# Fitting a helical minibinder to ribose-5-phosphate isomerase

A site that mixes hydrophobic side chains, exposed backbone and charges of both signs poses a difficult chemical problem. A binder must cover the nonpolar patch while giving the neighbouring polar groups partners to replace the water they lose. Ribose-5-phosphate isomerase from the Parcubacteria group presented such a site to an 88-residue minibinder.

Target sequence: MIIYIGADHKGFNLKEQIKKYLDQSGYSVLDMGNASKDESDNYPAFAKAVVHEVQGDTANRRGILMCGSGAGMCITANKFAGIRASIAFSPDHASAIKQEDDVNVLCLAADYLEPEQAKKIIAIWMQTSFDEEQRHKDRIEQIRQMEVELGLWK

Starting binder: RRRRREGDEEDRRKIREGRRRLRELKRKYGEIANKDDLEVVERILERMIEAYDEGDSEEFFEFLAREFERLFKKLQRKTERRIEELAQ

All structures and binding effects described here came from a structure prediction model, not from experiments at the bench.

The binder's second helix lay across the target's strand residues Ile2 and Leu30, with salt bridges to the target's Glu53 and Arg61. Its third helix met the target's helical Lys19 and Asp23, along with nearby strand and loop residues. Each mutant carried two mutations in the binder and was compared with the template, the best design up to that point.

## Isoleucine 49 to glutamate and leucine 71 to valine

This mutant was predicted to bind more tightly and became the template. Position 49, in helix 2, had no lasting target contact with either side chain. In helix 3, Leu71 had grazed the target's Val29 and Leu30, whereas the smaller valine grazed only Val29. Elsewhere, the binder's Arg47 gained packing against the target's Leu30, and its Val40 lost contact with the target's Ser28. These small shifts did not clearly explain the gain.

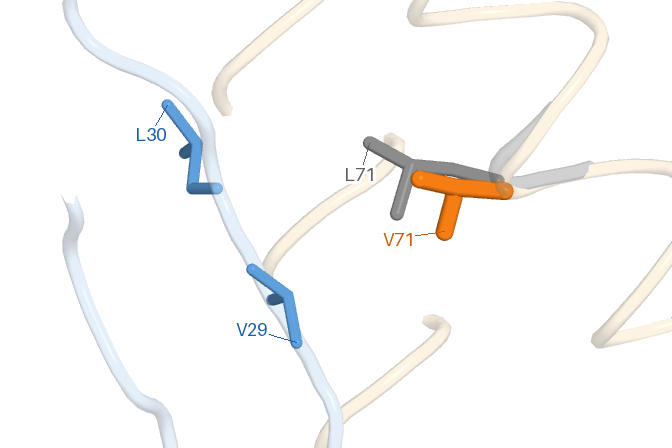
Leucine 71 to valine beside the target's Val29 and Leu30, with the old side chain gray, the new one orange and target residues blue. The close-ups each come from a single predicted structure, whose polar contacts are dashed; the text goes by what most predictions agree on, which may be fewer bonds.

## Arginine 43 to lysine and arginine 70 to serine

Computed binding went down sharply. In helix 2, Lys43 preserved both the packing against the target's Leu30 and the salt bridge to its Glu53. In helix 3, Arg70 had rested against the target's Lys19 and Asp23, paired with the Asp23 charge and hydrogen-bonded to the Val29 backbone. The short serine kept none of these contacts, making it the likelier cause.

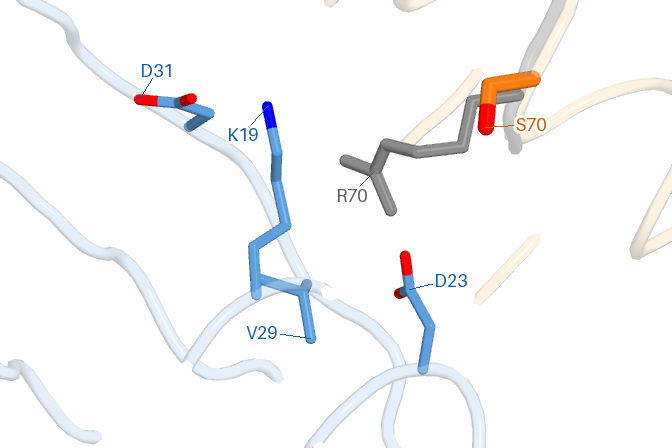
Arginine 70 to serine, with the target's Lys19, Asp23, Val29 and Asp31.

## Aspartate 37 to serine and arginine 70 to methionine

The pair was predicted to be very harmful. No reliable binding geometry emerged, so the new contacts were unknown. In the template, Asp37 of helix 2 had made two hydrogen bonds with the target's Ser28, one involving backbone. Methionine at binder position 70 retained much of arginine's length but had neither its charge nor its hydrogen-bond donors. Either mutation could have unsettled the complex.

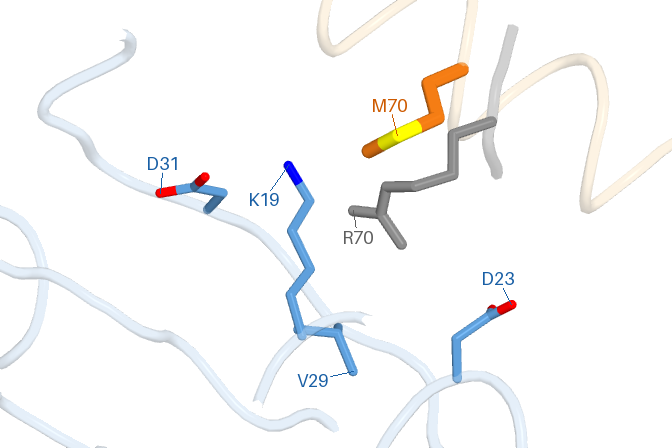
Arginine 70 to methionine near the target's Lys19, Asp23, Val29 and Asp31.

## Glutamate 58 to lysine and glutamate 80 to alanine

Computed binding went up, and both mutations joined Glu49 and Val71 in the template. Neither of these helix 3 positions held a steady contact with the target before or after, so the interface offered no explanation. The binder's more positive net charge, or alanine's preference for helices, might have contributed.

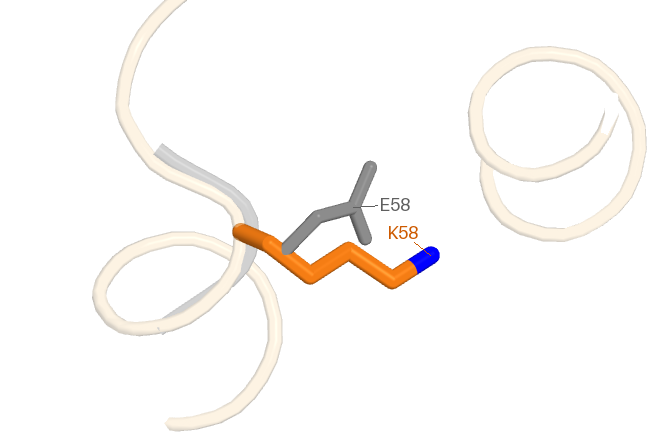
Glutamate 58 to lysine, with no target residue close enough to draw.

## Aspartate 36 to leucine and valine 40 to isoleucine

This mutant was predicted to bind more weakly and was set aside. In helix 2, Leu36 still lay against the target's Met1 and Ile2 and also reached Ser28, but lost aspartate's hydrogen bond to the Met1 backbone. Ile40 added the target's Val29 to valine's contacts with Ile2, Ser28 and Leu30. Meanwhile, the binder's Asp37 lost its backbone hydrogen bond with Ser28. The extra nonpolar contact apparently did not repay the missing bonds.

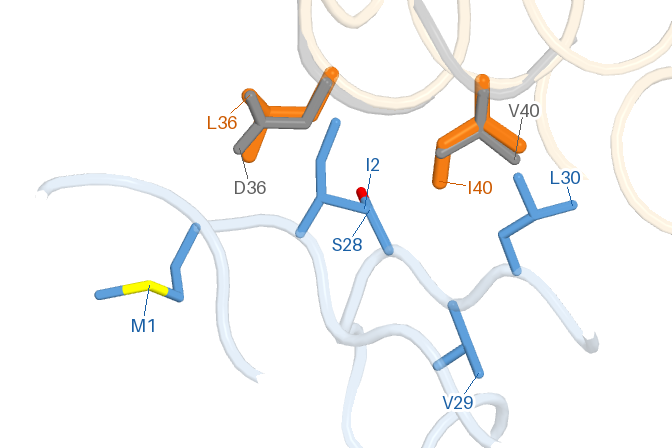
Valine 40 to isoleucine and aspartate 36 to leucine, with the target's Met1, Ile2, Ser28, Val29 and Leu30.

## Aspartate 37 to arginine and glutamate 67 to proline

Much weaker binding was predicted, and the binder could not be placed with confidence. Arginine put a long cation where Asp37 had bonded to the target's Ser28. Proline removed the carboxylate that had paired with the target's Lys19 and, lacking a backbone amide hydrogen, may also have distorted helix 3.

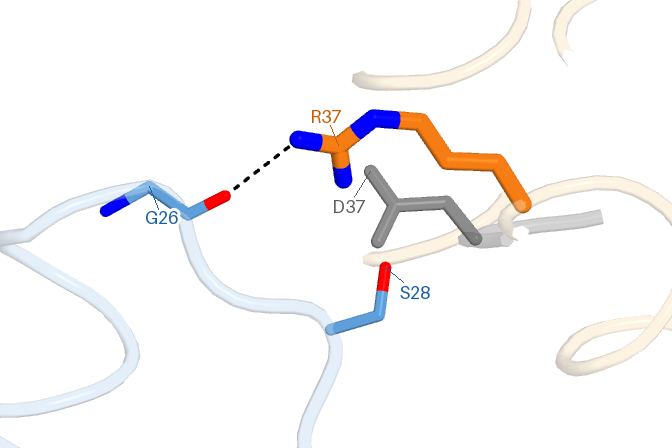
Aspartate 37 to arginine beside the target's Gly26 and Ser28.

## Aspartate 36 to leucine and arginine 43 to tyrosine

Computed binding fell steeply. Tyr43 lay against the target's Leu30, Met32 and Glu53, but offered Glu53 a hydrogen bond in place of a salt bridge. Leu36 again gave up the bond to the target's Met1. The binder's Asp37 also lost its backbone bond with the target's Ser28, and its Arg47 let go of the target's Leu30 and Asp31. Broader packing again seemed a poor exchange for polar contacts.

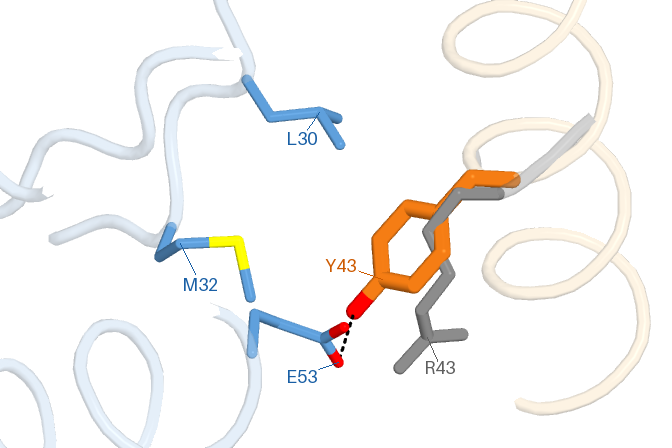
Arginine 43 to tyrosine among the target's Leu30, Met32 and Glu53.

## Arginine 43 to glutamate and phenylalanine 63 to lysine

These mutations were predicted to be strongly harmful. Glu43 found a hydrogen bond to the target's Tyr4 and still touched Leu30, but set a negative charge beside Glu53, probably turning attraction into repulsion. In helix 3, Phe63 had covered the target's Asp31 and Ala35. Lysine kept the Ala35 contact and bonded to the Asp31 backbone, while the binder's Arg47 lost its own bond there.

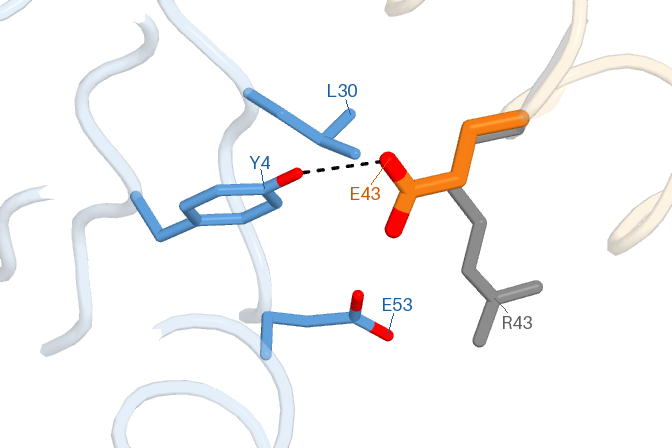
Arginine 43 to glutamate, with the target's Tyr4, Leu30 and Glu53.

## Isoleucine 44 to leucine and lysine 74 to valine

The pair was predicted to be harmless but no improvement, so the template stood. In helix 2, Leu44 settled against the target's Leu30, which isoleucine had only brushed. In helix 3, Val74 lost lysine's salt bridge to the target's Asp23 and its hydrogen bond to the Tyr27 backbone. Either those contacts were worth little, or the new packing offset their loss.

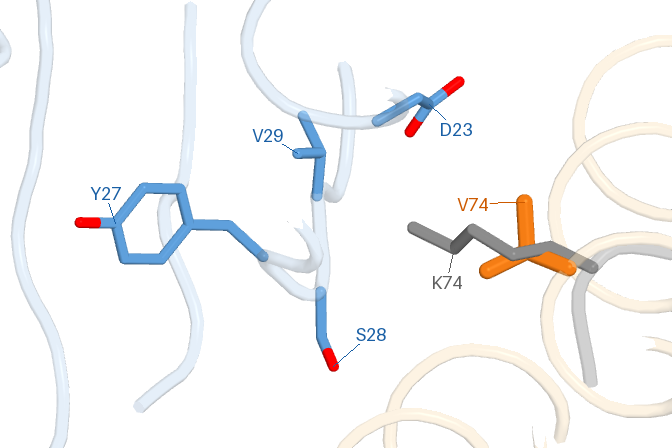
Lysine 74 to valine near the target's Asp23, Tyr27, Ser28 and Val29.

## Valine 40 to leucine and lysine 78 to valine

Computed binding went down. Leu40, like isoleucine before it, added a contact with the target's Val29. However, the binder's Arg43 and Arg47 both came away from the target's Leu30, and Arg47 lost its bond to the Asp31 backbone, although the binder's Glu67 gained one. The larger side chain may have crowded the interface. In helix 3, Val78 also lost lysine's hydrogen bond to the backbone of the target's Gly26.

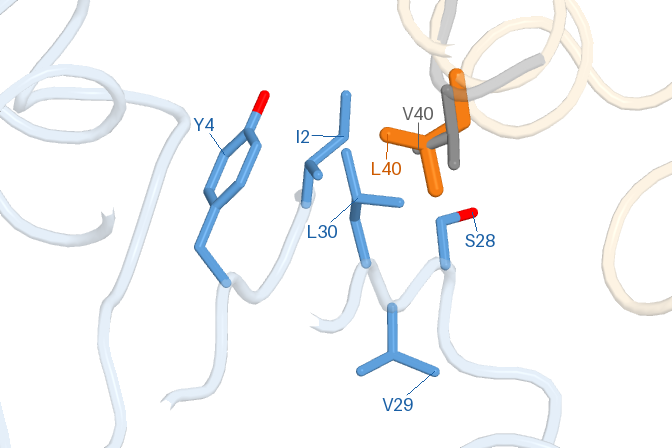
Valine 40 to leucine, with the target's Ile2, Tyr4, Ser28, Val29 and Leu30.

## Arginine 47 to threonine and glutamate 67 to aspartate

This mutant was predicted to bind far more weakly. From helix 2, Arg47 had stretched across the target's Leu30 and Met32 to bond with the Asp31 backbone, whereas threonine made no lasting contact. Asp67 kept the salt bridge to the target's Lys19, though it no longer packed against that residue, and it remained near the like-charged Asp31. The more complete loss at position 47 probably mattered more.

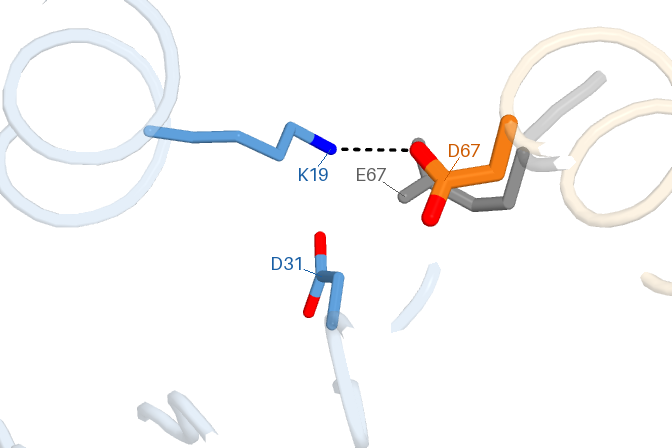
Glutamate 67 to aspartate beside the target's Lys19 and Asp31.

## Aspartate 36 to serine and glutamate 67 to asparagine

The combination was predicted to be harmful. Ser36 preserved the hydrogen bond to the target's Met1 backbone but packed only against Ile2. Neutral Asn67 avoided the like-charge approach to the target's Asp31 and bonded to its backbone, at the price of the Lys19 salt bridge. The binder's Arg47 also lost its hold on the target's Leu30 and Asp31, so any relief from repulsion appeared to be outweighed.

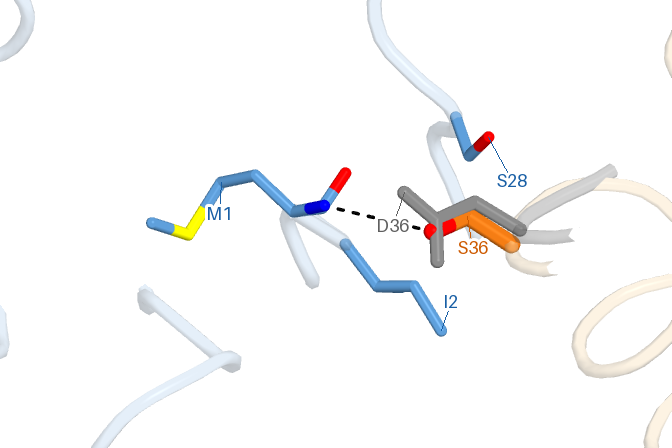
Aspartate 36 to serine, with the target's Met1, Ile2 and Ser28.

## Isoleucine 44 to leucine and arginine 47 to valine

A large drop in computed binding followed. Leu44 again met the target's Leu30, but Val47 reached none of arginine's target partners, Leu30, Asp31 and Met32. Because Leu44 had been tolerated in an earlier mutant, the comparison pointed to the loss of Arg47, whose length and polar tip valine could not supply.

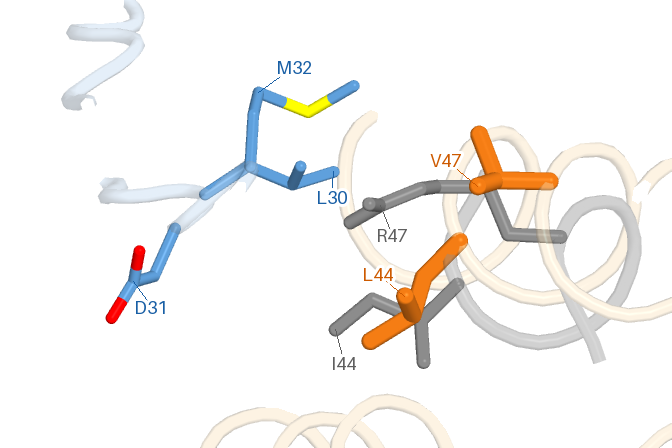
Arginine 47 to valine and isoleucine 44 to leucine, with the target's Leu30, Asp31 and Met32.

## Aspartate 37 to glutamine and lysine 78 to glutamine

Computed binding was essentially unchanged, and the template was retained. Gln37 kept both hydrogen bonds with the target's Ser28, suggesting that a negative charge was unnecessary there. Gln78 lost the bond to the target's Gly26 backbone without evident cost. By inference, Leu40 had been the likelier problem when it was paired with Val78.

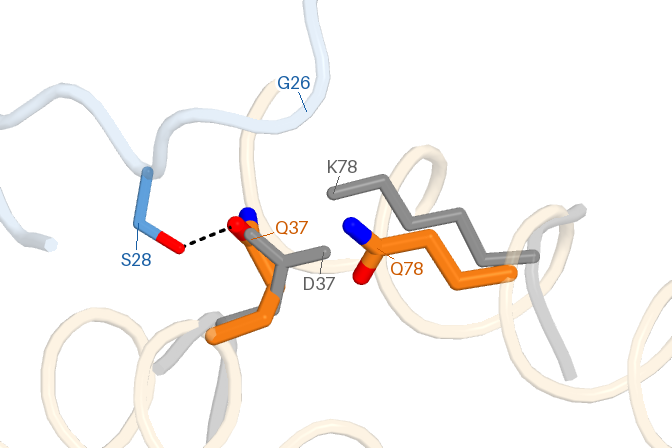
Aspartate 37 to glutamine and lysine 78 to glutamine, with the target's Gly26 and Ser28.

## Aspartate 36 to asparagine and arginine 47 to valine

The mutant was predicted to bind more weakly. Asn36 touched the target's Ile2 but lost both packing and hydrogen bonding with Met1, and Val47 again had no steady partner. The decline was smaller than when Val47 accompanied Leu44, a difference the contacts did not explain.

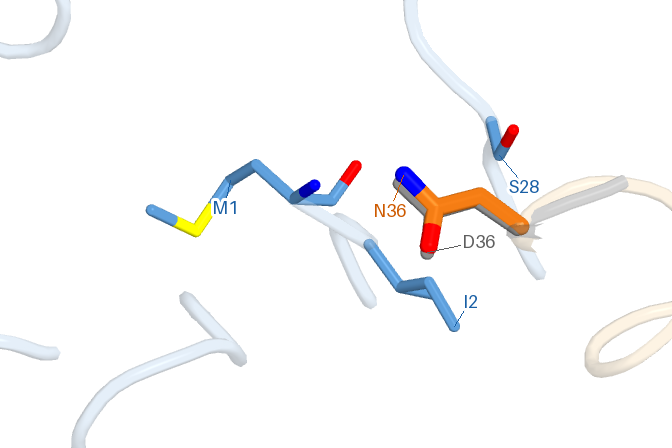
Aspartate 36 to asparagine beside the target's Met1, Ile2 and Ser28.

## Aspartate 36 to lysine and glutamate 67 to alanine

These mutations were predicted to be severely harmful, leaving no trustworthy model of the complex. Lysine reversed the charge that had faced the target's Met1, and alanine could not form glutamate's salt bridge to the target's Lys19. Disturbing a polar anchor on each helix at once may have been too much.

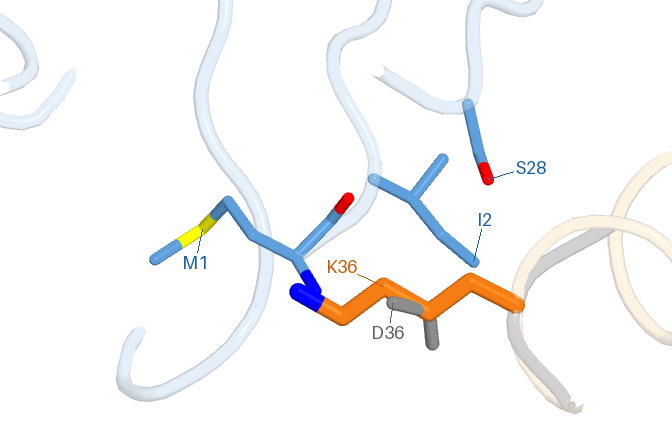
Aspartate 36 to lysine, laid onto the template's pose, with the target's Met1, Ile2 and Ser28.

## The resulting design and what the target favored

The best design combined isoleucine 49 to glutamate, glutamate 58 to lysine, leucine 71 to valine and glutamate 80 to alanine. It was predicted to bind more tightly than the start, through a confidently modelled interface whose main residues were all unchanged.

Final binder: RRRRREGDEEDRRKIREGRRRLRELKRKYGEIANKDDLEVVERILERMEEAYDEGDSKEFFEFLAREFERVFKKLQRKTARRIEELAQ

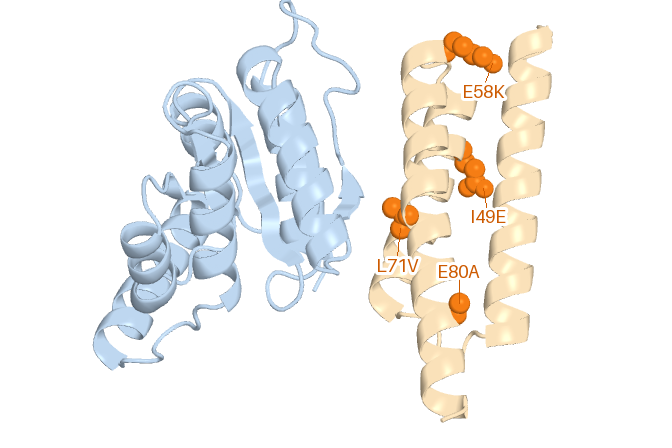
The final complex, with the target pale blue, the binder pale orange and side chains that differ from the start as orange spheres.

On binder helix 2, the predictions favored a compact valine at position 40 over the target's Ile2 and Leu30, flanked by polar anchors. These were aspartate at 36 for the target's Met1 backbone, aspartate or glutamine at 37 for its Ser28, a cation at 43 for its Glu53, and arginine at 47 for its Leu30, Met32 and Asp31 backbone. On helix 3, they favored phenylalanine at 63 over the target's Asp31 and Ala35, glutamate at 67 for its Lys19, and arginine at 70 for its Asp23 and Val29 backbone. The binder's Lys74 and Lys78 appeared more replaceable, while its Glu39 and Glu59 made contacts that went untested.

Because mutations came in pairs, each assignment remained an inference. Overall, the predictions argued against shortening Arg47 or Arg70, reversing interface charges, putting proline within a helix, enlarging position 40 and trading polar anchors for hydrophobic bulk. They favored keeping the contact network intact and seeking gains at its margins or away from it.